The target is a bacterial Cof-like hydrolase.

Target sequence: MIAPEPTQYQMVFCDIDGTLLDSTHRISPGTRQKIQELDRIGIPFILVSARMPSAIFPLQRELGIKAPIVCYSGALILNEHGDPVKTVGIDRGKAILIDDFVKREWKDVCCSAYCHRDWISDNIHDRWIMQEQSITASVPKEGKISDFVPQKGQVHKLLCMGKAGAIADLTHALKESFSGLSVYCSKDTYLEIMNEAASKSGAVKHLCEAYGIPMEATVSFGDNFNDIDMLLATGTCFAMGNAPPEVKRQVRNVTEDNDHEGVLAGLEQLNFAENRI

Starting binder sequence: MSSSSNDEIIQQFEQLFEQNQPFFPPSLRQWLQRFYARALRDGHGELPYLLQWLQDFERRRRRRRR

Predicted complex (target, then binder):
């Protein structure tokens, strides 16, 4: 039996938090150097994250690369120039209805919206908005969804913040009242609302099609449950050593943890197809 | 022209609301009535979105009954 030829990989998809970044929120010099080497031979290195664009672009600039980025866990794909090329968001009109539903029926819950580079709140002095701003260093814009989102545009995420009991009740009510939504608690006090069709694996598929690269020739890195769909979609993948055991058991490979250059270690195990730039 | 379009949207919404009313959770029913009342009072810009939402609700409800 003749062994198959080793795969020559052509594209990398990499999560940020707990994956590319170490526990001090930095990229190791060795990892950065390897990513730059891949960029020089024409291998796209795609950051795939739940973050908004303004929280992803600085890392891409630090890496010194130009590539598409996947924002809001697949709800928004931006090209290397920062232009939207794919959106899987909540239609503007539907987002306005959800926002009004929350604000009118759960008055103790703060609701805000994310569209492209904008974080939109009708009260930027709300204690929940100020808390989230201090945690993320993101700057909200004051106004309504209709002030910032074009008529045919989409809202990539709604963020509701409040006391845990109210968030639990609101979660139930949203699931009963609206279809086509992912309604997910990132904390006891935080509820994130997105289009249910938004996924990291959907973004991987879209970018592979756009580049004409078979998914079999791609690799992904991730560390958590929200990465599993992406990790299973690419030709090969690495779960980070810091990933939960349940994630590690579901995927092909495990690499070192994020404090021991796990991304670099995984990349060095692979052969990459040199492309002209 | 826009008043004619708004009248058509209003008529469609009221018809669909009555047809789907027994299937709304109570909090949703109250919110729909209040939102609709505000939209009629303050301007009709959100009525097309509300109508579309209600049409989607009806389609989802009928699909589940199959």
């Amino acid at each position: 039996m003749i062994a198959p030829e080793p795969t020559q990989y052509q594209m990398v998809f990499c999560d940020i938090d707990g994956t590319l970044l170490d526990s001090t929120h930095r990229i190791s010099p060795g990892t950065r150097q390897k990513i730059q080497e891949l960029d020089r031979i024409g291998i796209p290195f795609i950051l795939v994250s739940a973050r908004m664009p303004s929280a992803i672009f600085p890392l891409q600039r630090e890496l010194g690369i130009k590539a598409p980025i996947v924002c809001y866990s697949g709800a928004l794909i931006l090209n290397e120039h920062g232009d939207p090329v794919k959106t899987v968001g909540i239609d503007r009109g539907k987002a306005i209805l959800i926002d009004d539903f929350v604000k009118r029926e759960w008055k103790d819950v703060c609701c805000s919206a994310y569209c492209h580079r904008d974080w939109i709140s009708d009260n930027i002095h709300d204690r929940w908005i100020m808390q989230e701003q201090s945690i993320t260093a993101s700057v909200p814009k004051e106004g309504k969804i209709s002030d910032f989102v074009p008529q045919k545009g989409q809202v990539h995420k709604l963020l509701c913040m409040g006391k845990a009991g109210a968030i639990a009740d609101l979660t139930h009510a949203l699931k009963e009242s609206f279809s086509g939504l992912s309604v997910y608690c990132s904390k006891d006090t935080y509820l994130e609302i997105m289009n249910e069709a938004a996924s990291k694996s959907g973004a991987v598929k879209h970018l592979c099609e756009a580049y004409g690269i078979p998914m079999e020739a791609t690799v992904s890195f991730g560390d958590n449950f929200n990465d599993i769909d992406m990790l299973l979609a690419t030709g090969t993948c690495f779960a980070m050593g810091n990933a939960p055991p349940e994630v590690k058991r579901q995927v092909r490979n495990v690499t070192e943890d994020n404090d021991h250059e796990g991304v670099l270690a995984g990349l060095e195990q692979l052969n990459f197809a040199e492309n002209r730039i | 022209m826009s008043s004619s379009s708004n009248d058509e949207i209003i008529q469609q919404f009221e018809q669909l609301f009555e047809q789907n009313q027994p299937f709304f959770p109570p909090s949703l029913r109250q919110w729909l009535q209040r939102f609709y009342a505000r939209a009629l009072r303050d301007g009709h810009g959100e009525l097309p979105y509300l109508l579309q939402w209600l049409q989607d609700f009806e389609r989802r409800r009928r699909r589940r009954r199959r």

All structures and effects described here come from computational prediction, and binding has not been measured.

## Design 1: positions 31 and 46

With phenylalanine in place of Trp31 and glutamine in place of Glu46, the binder is predicted to bind far more weakly than the starting sequence. Trp31, on the binder's second helix, lies against target Leu97, Phe101 and Glu105 and hydrogen bonds to target Asp100, whereas Glu46, on the third helix, only grazes target Ile96. Phenylalanine cannot donate that hydrogen bond, but the variant has no reliable binding geometry in which to examine either replacement. The starting binder remains the parent sequence, the best so far and the basis for the next design.

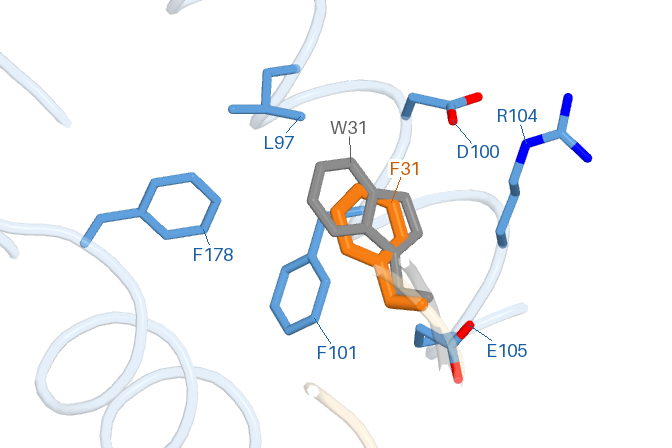
Phenylalanine in place of Trp31, with the old side chain in gray, the new one in orange and target residues, including Leu97, Asp100 and Phe101, in blue. The close-ups each come from a single predicted structure, whose polar contacts are dashed; the text counts only contacts that most of the models share.

## Design 2: positions 31, 38 and 60

Phenylalanine in place of Trp31, glutamate in place of Arg38 and lysine in place of Arg60 together make predicted affinity fall sharply. In the parent sequence, Arg38 on the second helix forms a salt bridge with target Asp100, and Arg60 on the third rests against target Ser179. The variant cannot be placed with confidence. Removing both polar partners of Asp100 is a possible cause.

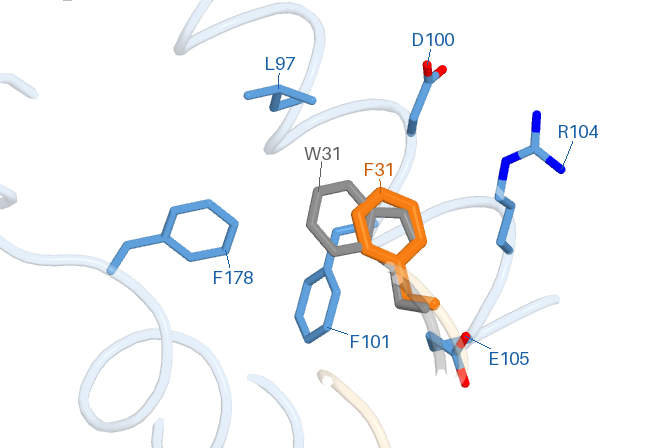
Phenylalanine in place of Trp31, beside target Leu97, Asp100, Phe101 and Glu105.

## Design 3: positions 25, 28 and 31

This design carries asparagine in place of Pro25, tyrosine in place of Leu28 and serine in place of Trp31, and is predicted to bind much more weakly. In the parent sequence, the loop residue Pro25 brushes target Glu176, while Leu28 on the second helix meets target Phe101 and Ser177. No dependable complex emerges. Serine gives up a broad aromatic surface and tyrosine adds bulk and a hydroxyl, so either could disturb the packing around Phe101.

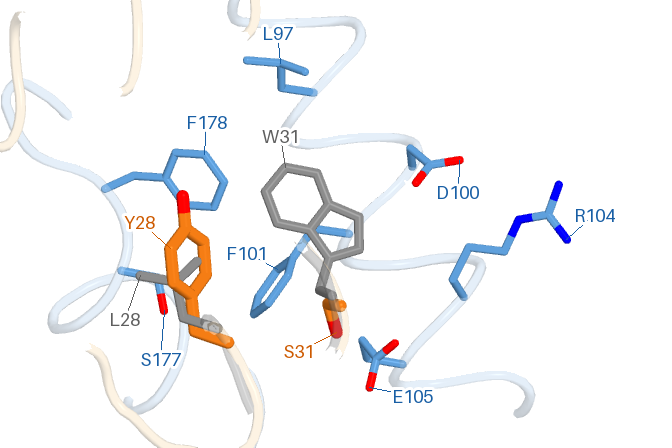
Serine in place of Trp31 and tyrosine in place of Leu28, overlaid on the parent pose near target Leu97, Phe101 and Ser177.

## Design 4: positions 35 and 49

With tryptophan in place of Phe35 and alanine in place of Tyr49, predicted affinity falls steeply. The binder's Phe35, on the second helix, sits against target Leu97 and Asp100, and its Tyr49, on the third, covers target Gly93. A larger ring might crowd the first site, and alanine might be too short to reach the second, but the modelled complex is too uncertain to show either effect.

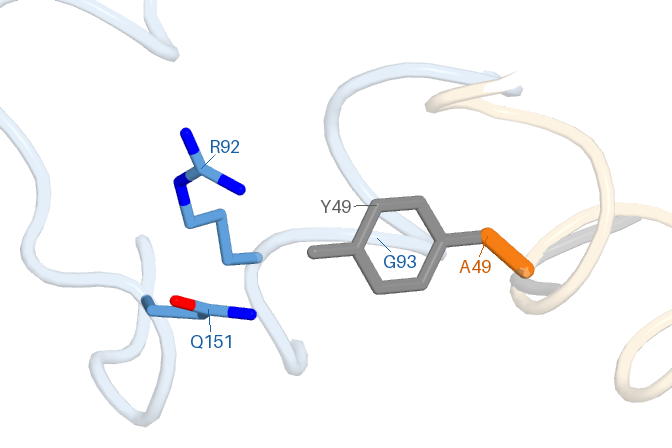
Alanine in place of Tyr49, superimposed on the parent pose beside target Arg92, Gly93 and Gln151.

## Design 5: positions 35, 46 and 60

A binder with leucine in place of Phe35, glutamine in place of Glu46 and lysine in place of Arg60 is predicted to bind far more weakly. It adopts no well-defined position on the target. Leucine keeps position 35 hydrophobic but lacks the flat ring that lies over target Leu97, which may matter, although this design does not separate the three replacements.

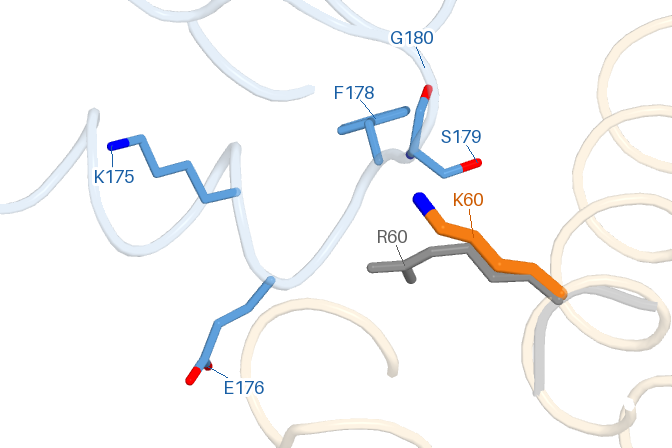
Lysine in place of Arg60, overlaid on the parent pose near target Lys175, Phe178 and Ser179.

## Design 6: positions 31, 35 and 46

Here the binder has tyrosine in place of Trp31, glutamine in place of Phe35 and asparagine in place of Glu46, and predicted affinity falls greatly. Both original rings contact target Leu97 from successive turns of the second helix. Smaller, more polar side chains would plausibly cover that leucine less well, though there is no trustworthy geometry to confirm it.

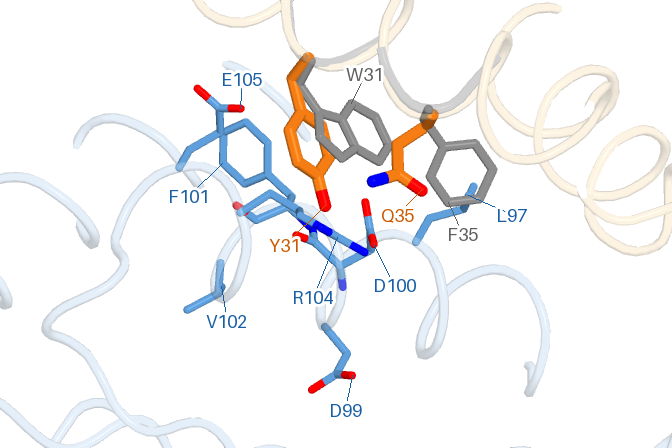
Tyrosine in place of Trp31 and glutamine in place of Phe35, set onto the parent pose by target Leu97, Asp100 and Phe101.

## Design 7: position 31

With phenylalanine in place of Trp31 as its only replacement, the binder is predicted to bind much more weakly. Its placement is again unresolved, so this replacement alone is enough to produce a loss like those of designs 1 and 2. The starting interface appears to depend on the larger indole ring, its hydrogen bond to target Asp100, or both.

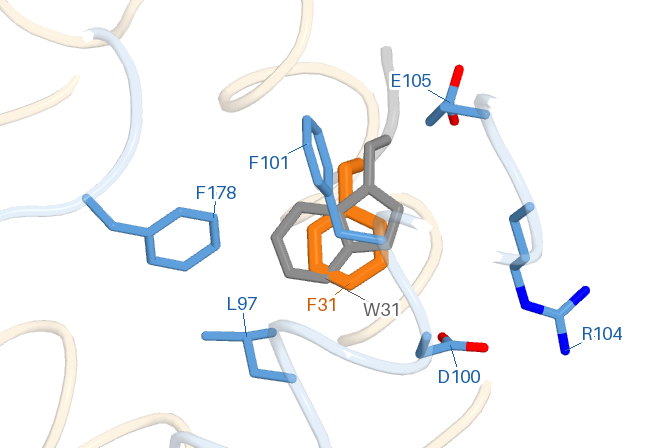
Phenylalanine in place of Trp31, among target Leu97, Asp100, Phe101 and Arg104.

## Design 8: positions 25 and 60

With leucine in place of Pro25 and lysine in place of Arg60, predicted affinity rises. Where proline hardly reaches target Glu176, leucine settles against both that residue and target Ala173. Lys60 keeps the contact with target Ser179 and adds hydrogen bonds to the backbone of target Lys175 and Phe178. These lie at the end of a helix, where exposed carbonyl groups suit a positively charged donor.

Elsewhere, binder Trp31 gains contact with target Arg104, and binder Arg34 loses its salt bridge to target Glu105. Either replacement could account for the net gain, and both enter the parent sequence.

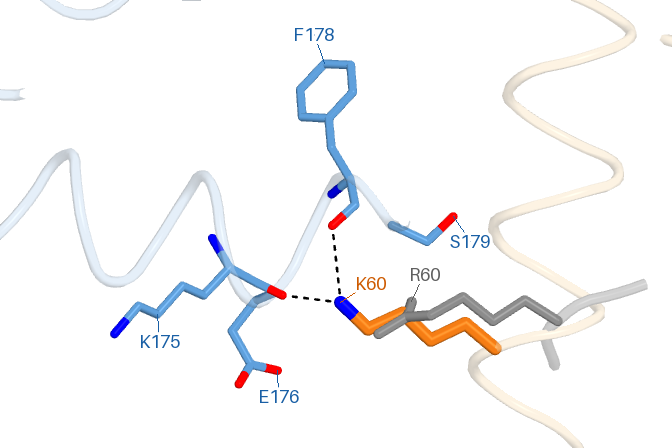
Lysine in place of Arg60, with target Lys175, Glu176, Phe178 and Ser179.

## Design 9: position 30

Arginine in place of Gln30 gives a binder that is predicted to bind far more tightly. The glutamine, on the second helix, makes only marginal contact with target Glu105, whereas the longer, positively charged arginine forms a salt bridge with it. As the sole replacement, it accounts for the gain, probably by giving Glu105 a charged partner again. Arg30 is carried forward.

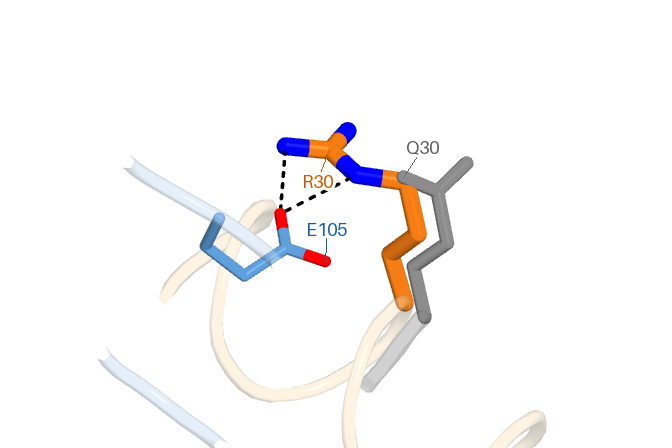
Arginine in place of Gln30, next to target Glu105.

## Design 10: positions 25 and 38

When the binder takes phenylalanine in place of Leu25 and tyrosine in place of Arg38, predicted affinity falls. Phe25 retains target Ala173 but loses Glu176, and the neutral Tyr38 gives up the salt bridge to target Asp100 while scarcely reaching Arg104. Binder Leu28, Trp31 and Leu50 also lose their packing against target Phe101, Asp100 and Leu97, respectively. These losses seem to outweigh a restored salt bridge between binder Arg34 and target Glu105, and the parent sequence is kept.

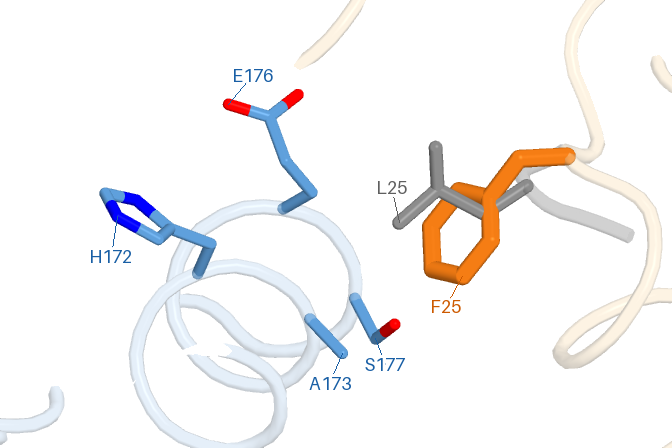
Phenylalanine in place of Leu25, near target His172, Ala173, Glu176 and Ser177.

## Design 11: positions 38, 49 and 57

Combining glutamate in place of Arg38, methionine in place of Tyr49 and methionine in place of Phe57 yields a design predicted to bind far more weakly. Glu38 forms a salt bridge with target Arg104, Met49 touches target Leu97 as well as Gly93, and Met57 on the third helix keeps the contact with target Ser177. Although binder Trp31 loses its packing against target Asp100, the contacts do not explain so large a fall. The two lost rings may supply a rigidity that methionine lacks. The design is set aside.

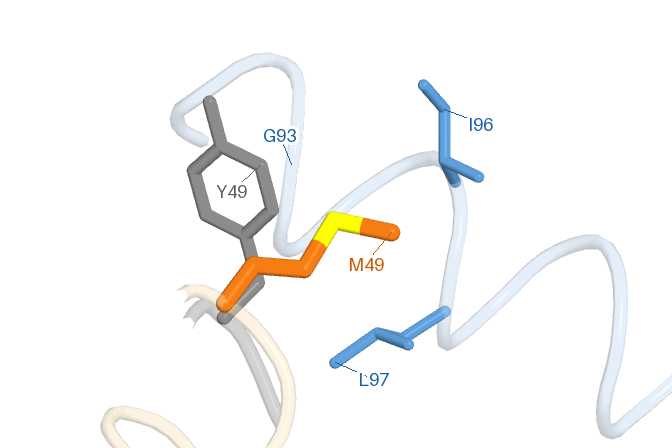
Methionine in place of Tyr49, beside target Gly93, Ile96 and Leu97.

## Design 12: positions 34, 38 and 56

With alanine in place of Arg34, glutamate in place of Arg38 and glutamate in place of Asp56, the binder is predicted to bind more tightly. Arg38 pairs with target Asp100 but lies close to the like charge of target Arg104, and Glu38 exchanges this arrangement for a salbridge-forming position opposite Arg104. One turn away, Arg34 only skims target Glu105, and the alanine that succeeds it lightly touches Arg104. On the third helix, Asp56 hardly meets target Ser179, while the longer Glu56 forms a salt bridge with target Lys94.

Binder Arg30 also gains packing against Glu105, while Trp31 loses packing against Asp100. Better charge matching is a reasonable explanation, but Glu38 also appears in design 11 and cannot be credited alone. All three replacements join the parent sequence.

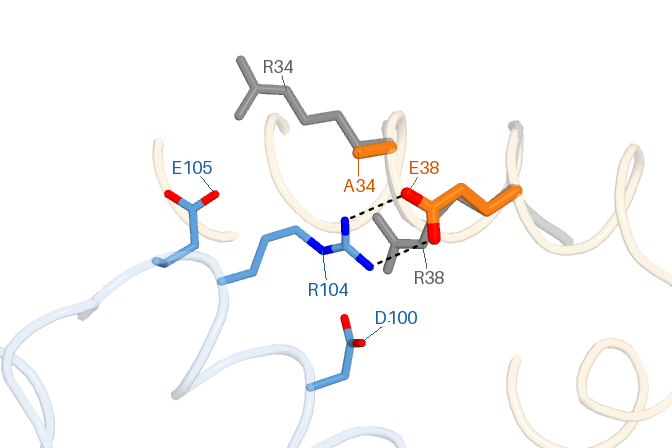
Glutamate in place of Arg38 and alanine in place of Arg34, with target Asp100, Arg104 and Glu105.

## Design 13: positions 15 and 33

Alanine in place of Gln15 and glutamate in place of Gln33 leave predicted affinity essentially unchanged. These positions, on the binder's first and second helices, make no persistent contact with the target before or after replacement, which fits the neutral result. Neither replacement is retained.

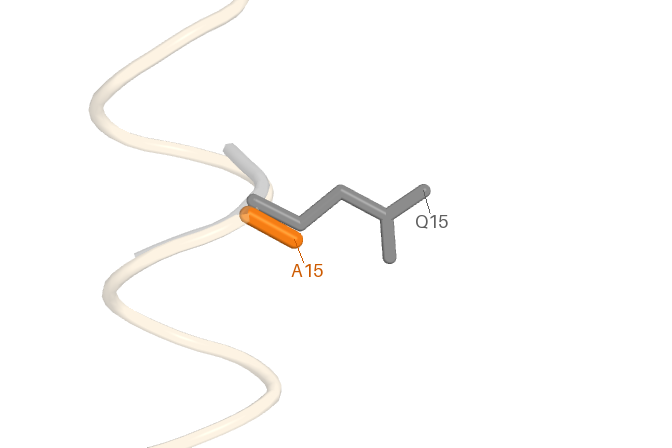
Alanine in place of Gln15, with no target residue near enough to be drawn.

## Design 14: position 31

With phenylalanine in place of Trp31 in the current parent sequence, predicted affinity falls. The smaller ring lies against target Leu97, Asp100, Phe101 and Arg104, but loses the hydrogen bond to Asp100 and the contact with Glu105. The penalty is milder than in design 7, perhaps because the interactions acquired since then hold the binder in position. The parent sequence is unchanged.

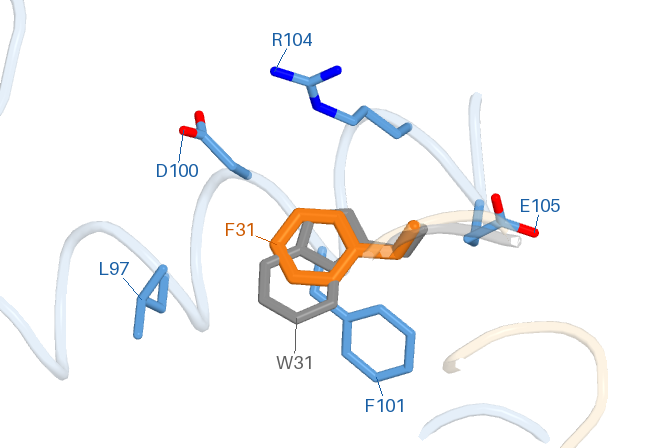
Phenylalanine in place of Trp31, shown with target Leu97, Asp100, Phe101, Arg104 and Glu105.

## Design 15: positions 28, 31 and 53

A design with phenylalanine in place of Leu28, phenylalanine in place of Trp31 and valine in place of Trp53 is predicted to bind more tightly. Phe28 keeps the contacts with target Phe101 and Ser177 and extends to Phe178. Phe31 rests on target Leu97, Asp100 and Phe101, without the hydrogen bond. On the third helix, Val53 retains target Phe178 but gives up the tryptophan's contact with Leu97 and its hydrogen bond to the Ser177 backbone. Binder Ser27 and Ala34 now press against target Phe101 and Arg104, respectively, although Glu38 comes near the like charge of target Asp100.

Since Phe31 alone is unfavorable, the gain depends on one or both accompanying replacements. One interpretation is that removing two bulky tryptophans makes room for Phe28 and lets the hydrophobic surface repack. All three are carried forward.

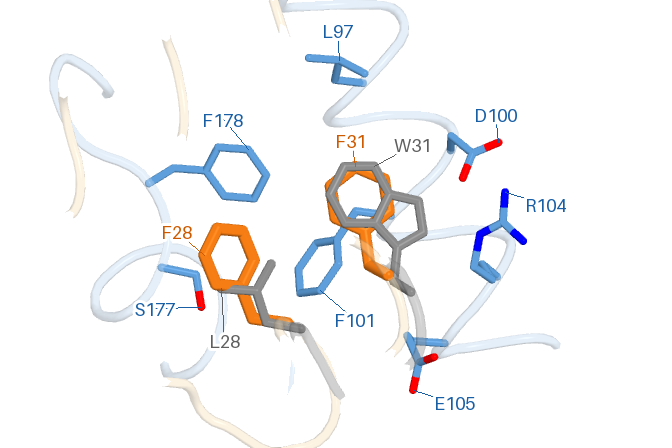
Phenylalanine in place of both Trp31 and Leu28, near target Leu97, Phe101, Ser177 and Phe178.

## Design 16: positions 49 and 55

With aspartate in place of Tyr49 and leucine in place of Gln55, predicted affinity falls. Asp49 still meets target Gly93, position 55 on the third helix has no lasting target contact in either form, and binder Ala34 loses its packing against target Arg104. A short, charged side chain may cover the exposed surface at a glycine less well than a ring does, though an effect of Leu55 cannot be excluded. Neither replacement is kept.

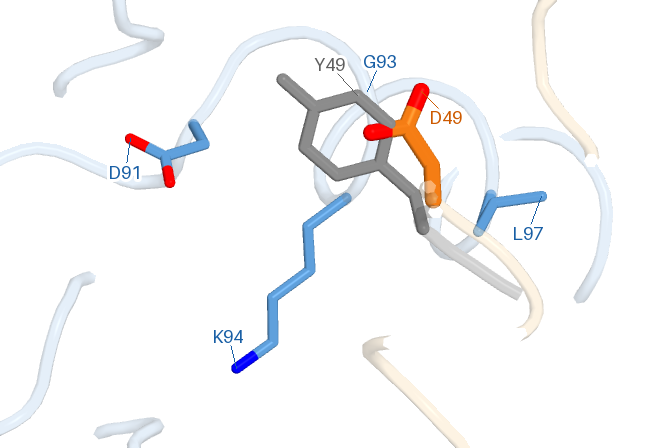
Aspartate in place of Tyr49, beside target Asp91, Gly93, Lys94 and Leu97.

## Design 17: positions 35 and 49

Given arginine in place of Phe35 and aspartate in place of Tyr49, the binder is predicted to bind far more weakly. The rings that cover target Leu97 and Gly93 both give way to charged groups, and no reliable complex results. Because design 16 remains docked with Asp49, a charge beside the hydrophobic Leu97 is the likely additional burden. The parent sequence stands.

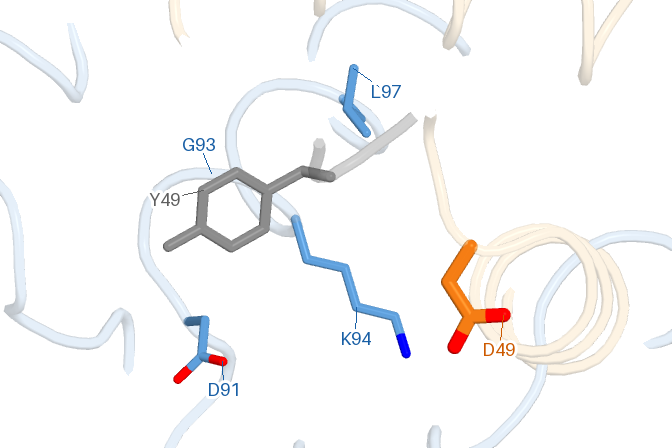
Aspartate in place of Tyr49, overlaid on the parent pose near target Asp91, Gly93, Lys94 and Leu97.

## The resulting interface

Design 15 is the best overall, with a confidently modelled interface and a predicted affinity far above that of the starting binder.

Its sequence is: MSSSSNDEIIQQFEQLFEQNQPFFLPSFRRFLQAFYAEALRDGHGELPYLLQVLQEFERKRRRRRR

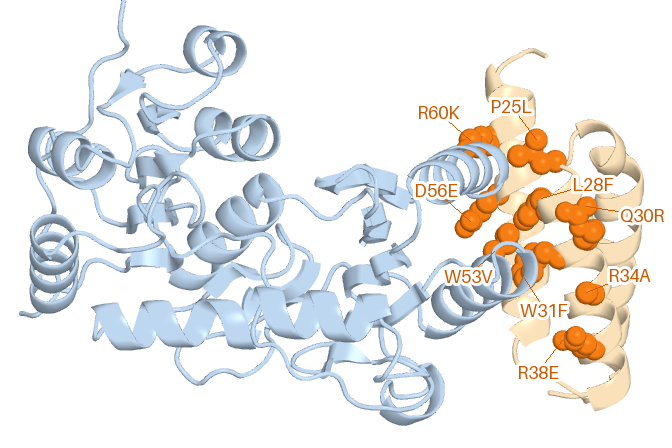
The final complex, with the target in pale blue, the binder in pale orange and side chains that differ from the start as orange spheres.

The predictions favor a hydrophobic center over target Leu97, Phe101 and Phe178, supplied by aromatic rings at binder positions 28, 31 and 35 and supported by Leu50 and Val53. Tryptophan is preferred at position 31 when only that residue varies, while phenylalanine is accommodated in combination with Phe28 and Val53. Binder Tyr49 and Phe57 cover target Gly93 and Ser177, and Leu25 extends the packing to target Ala173 and Glu176.

Around this center, the predictions favor complementary charges. The clearest case is arginine at binder position 30, opposite target Glu105. Glutamates at 38 and 56 facing target Arg104 and Lys94, alanine at 34, and lysine at 60 bonding to the target backbone are supported only as parts of combined replacements. Binder Arg64 adds a salt bridge to target Glu176.

The predictions argue against exchanging Trp31 for phenylalanine in isolation. They also caution against replacing Phe35 or Tyr49, since every design that does so, always with more than one replacement, is predicted to bind more weakly.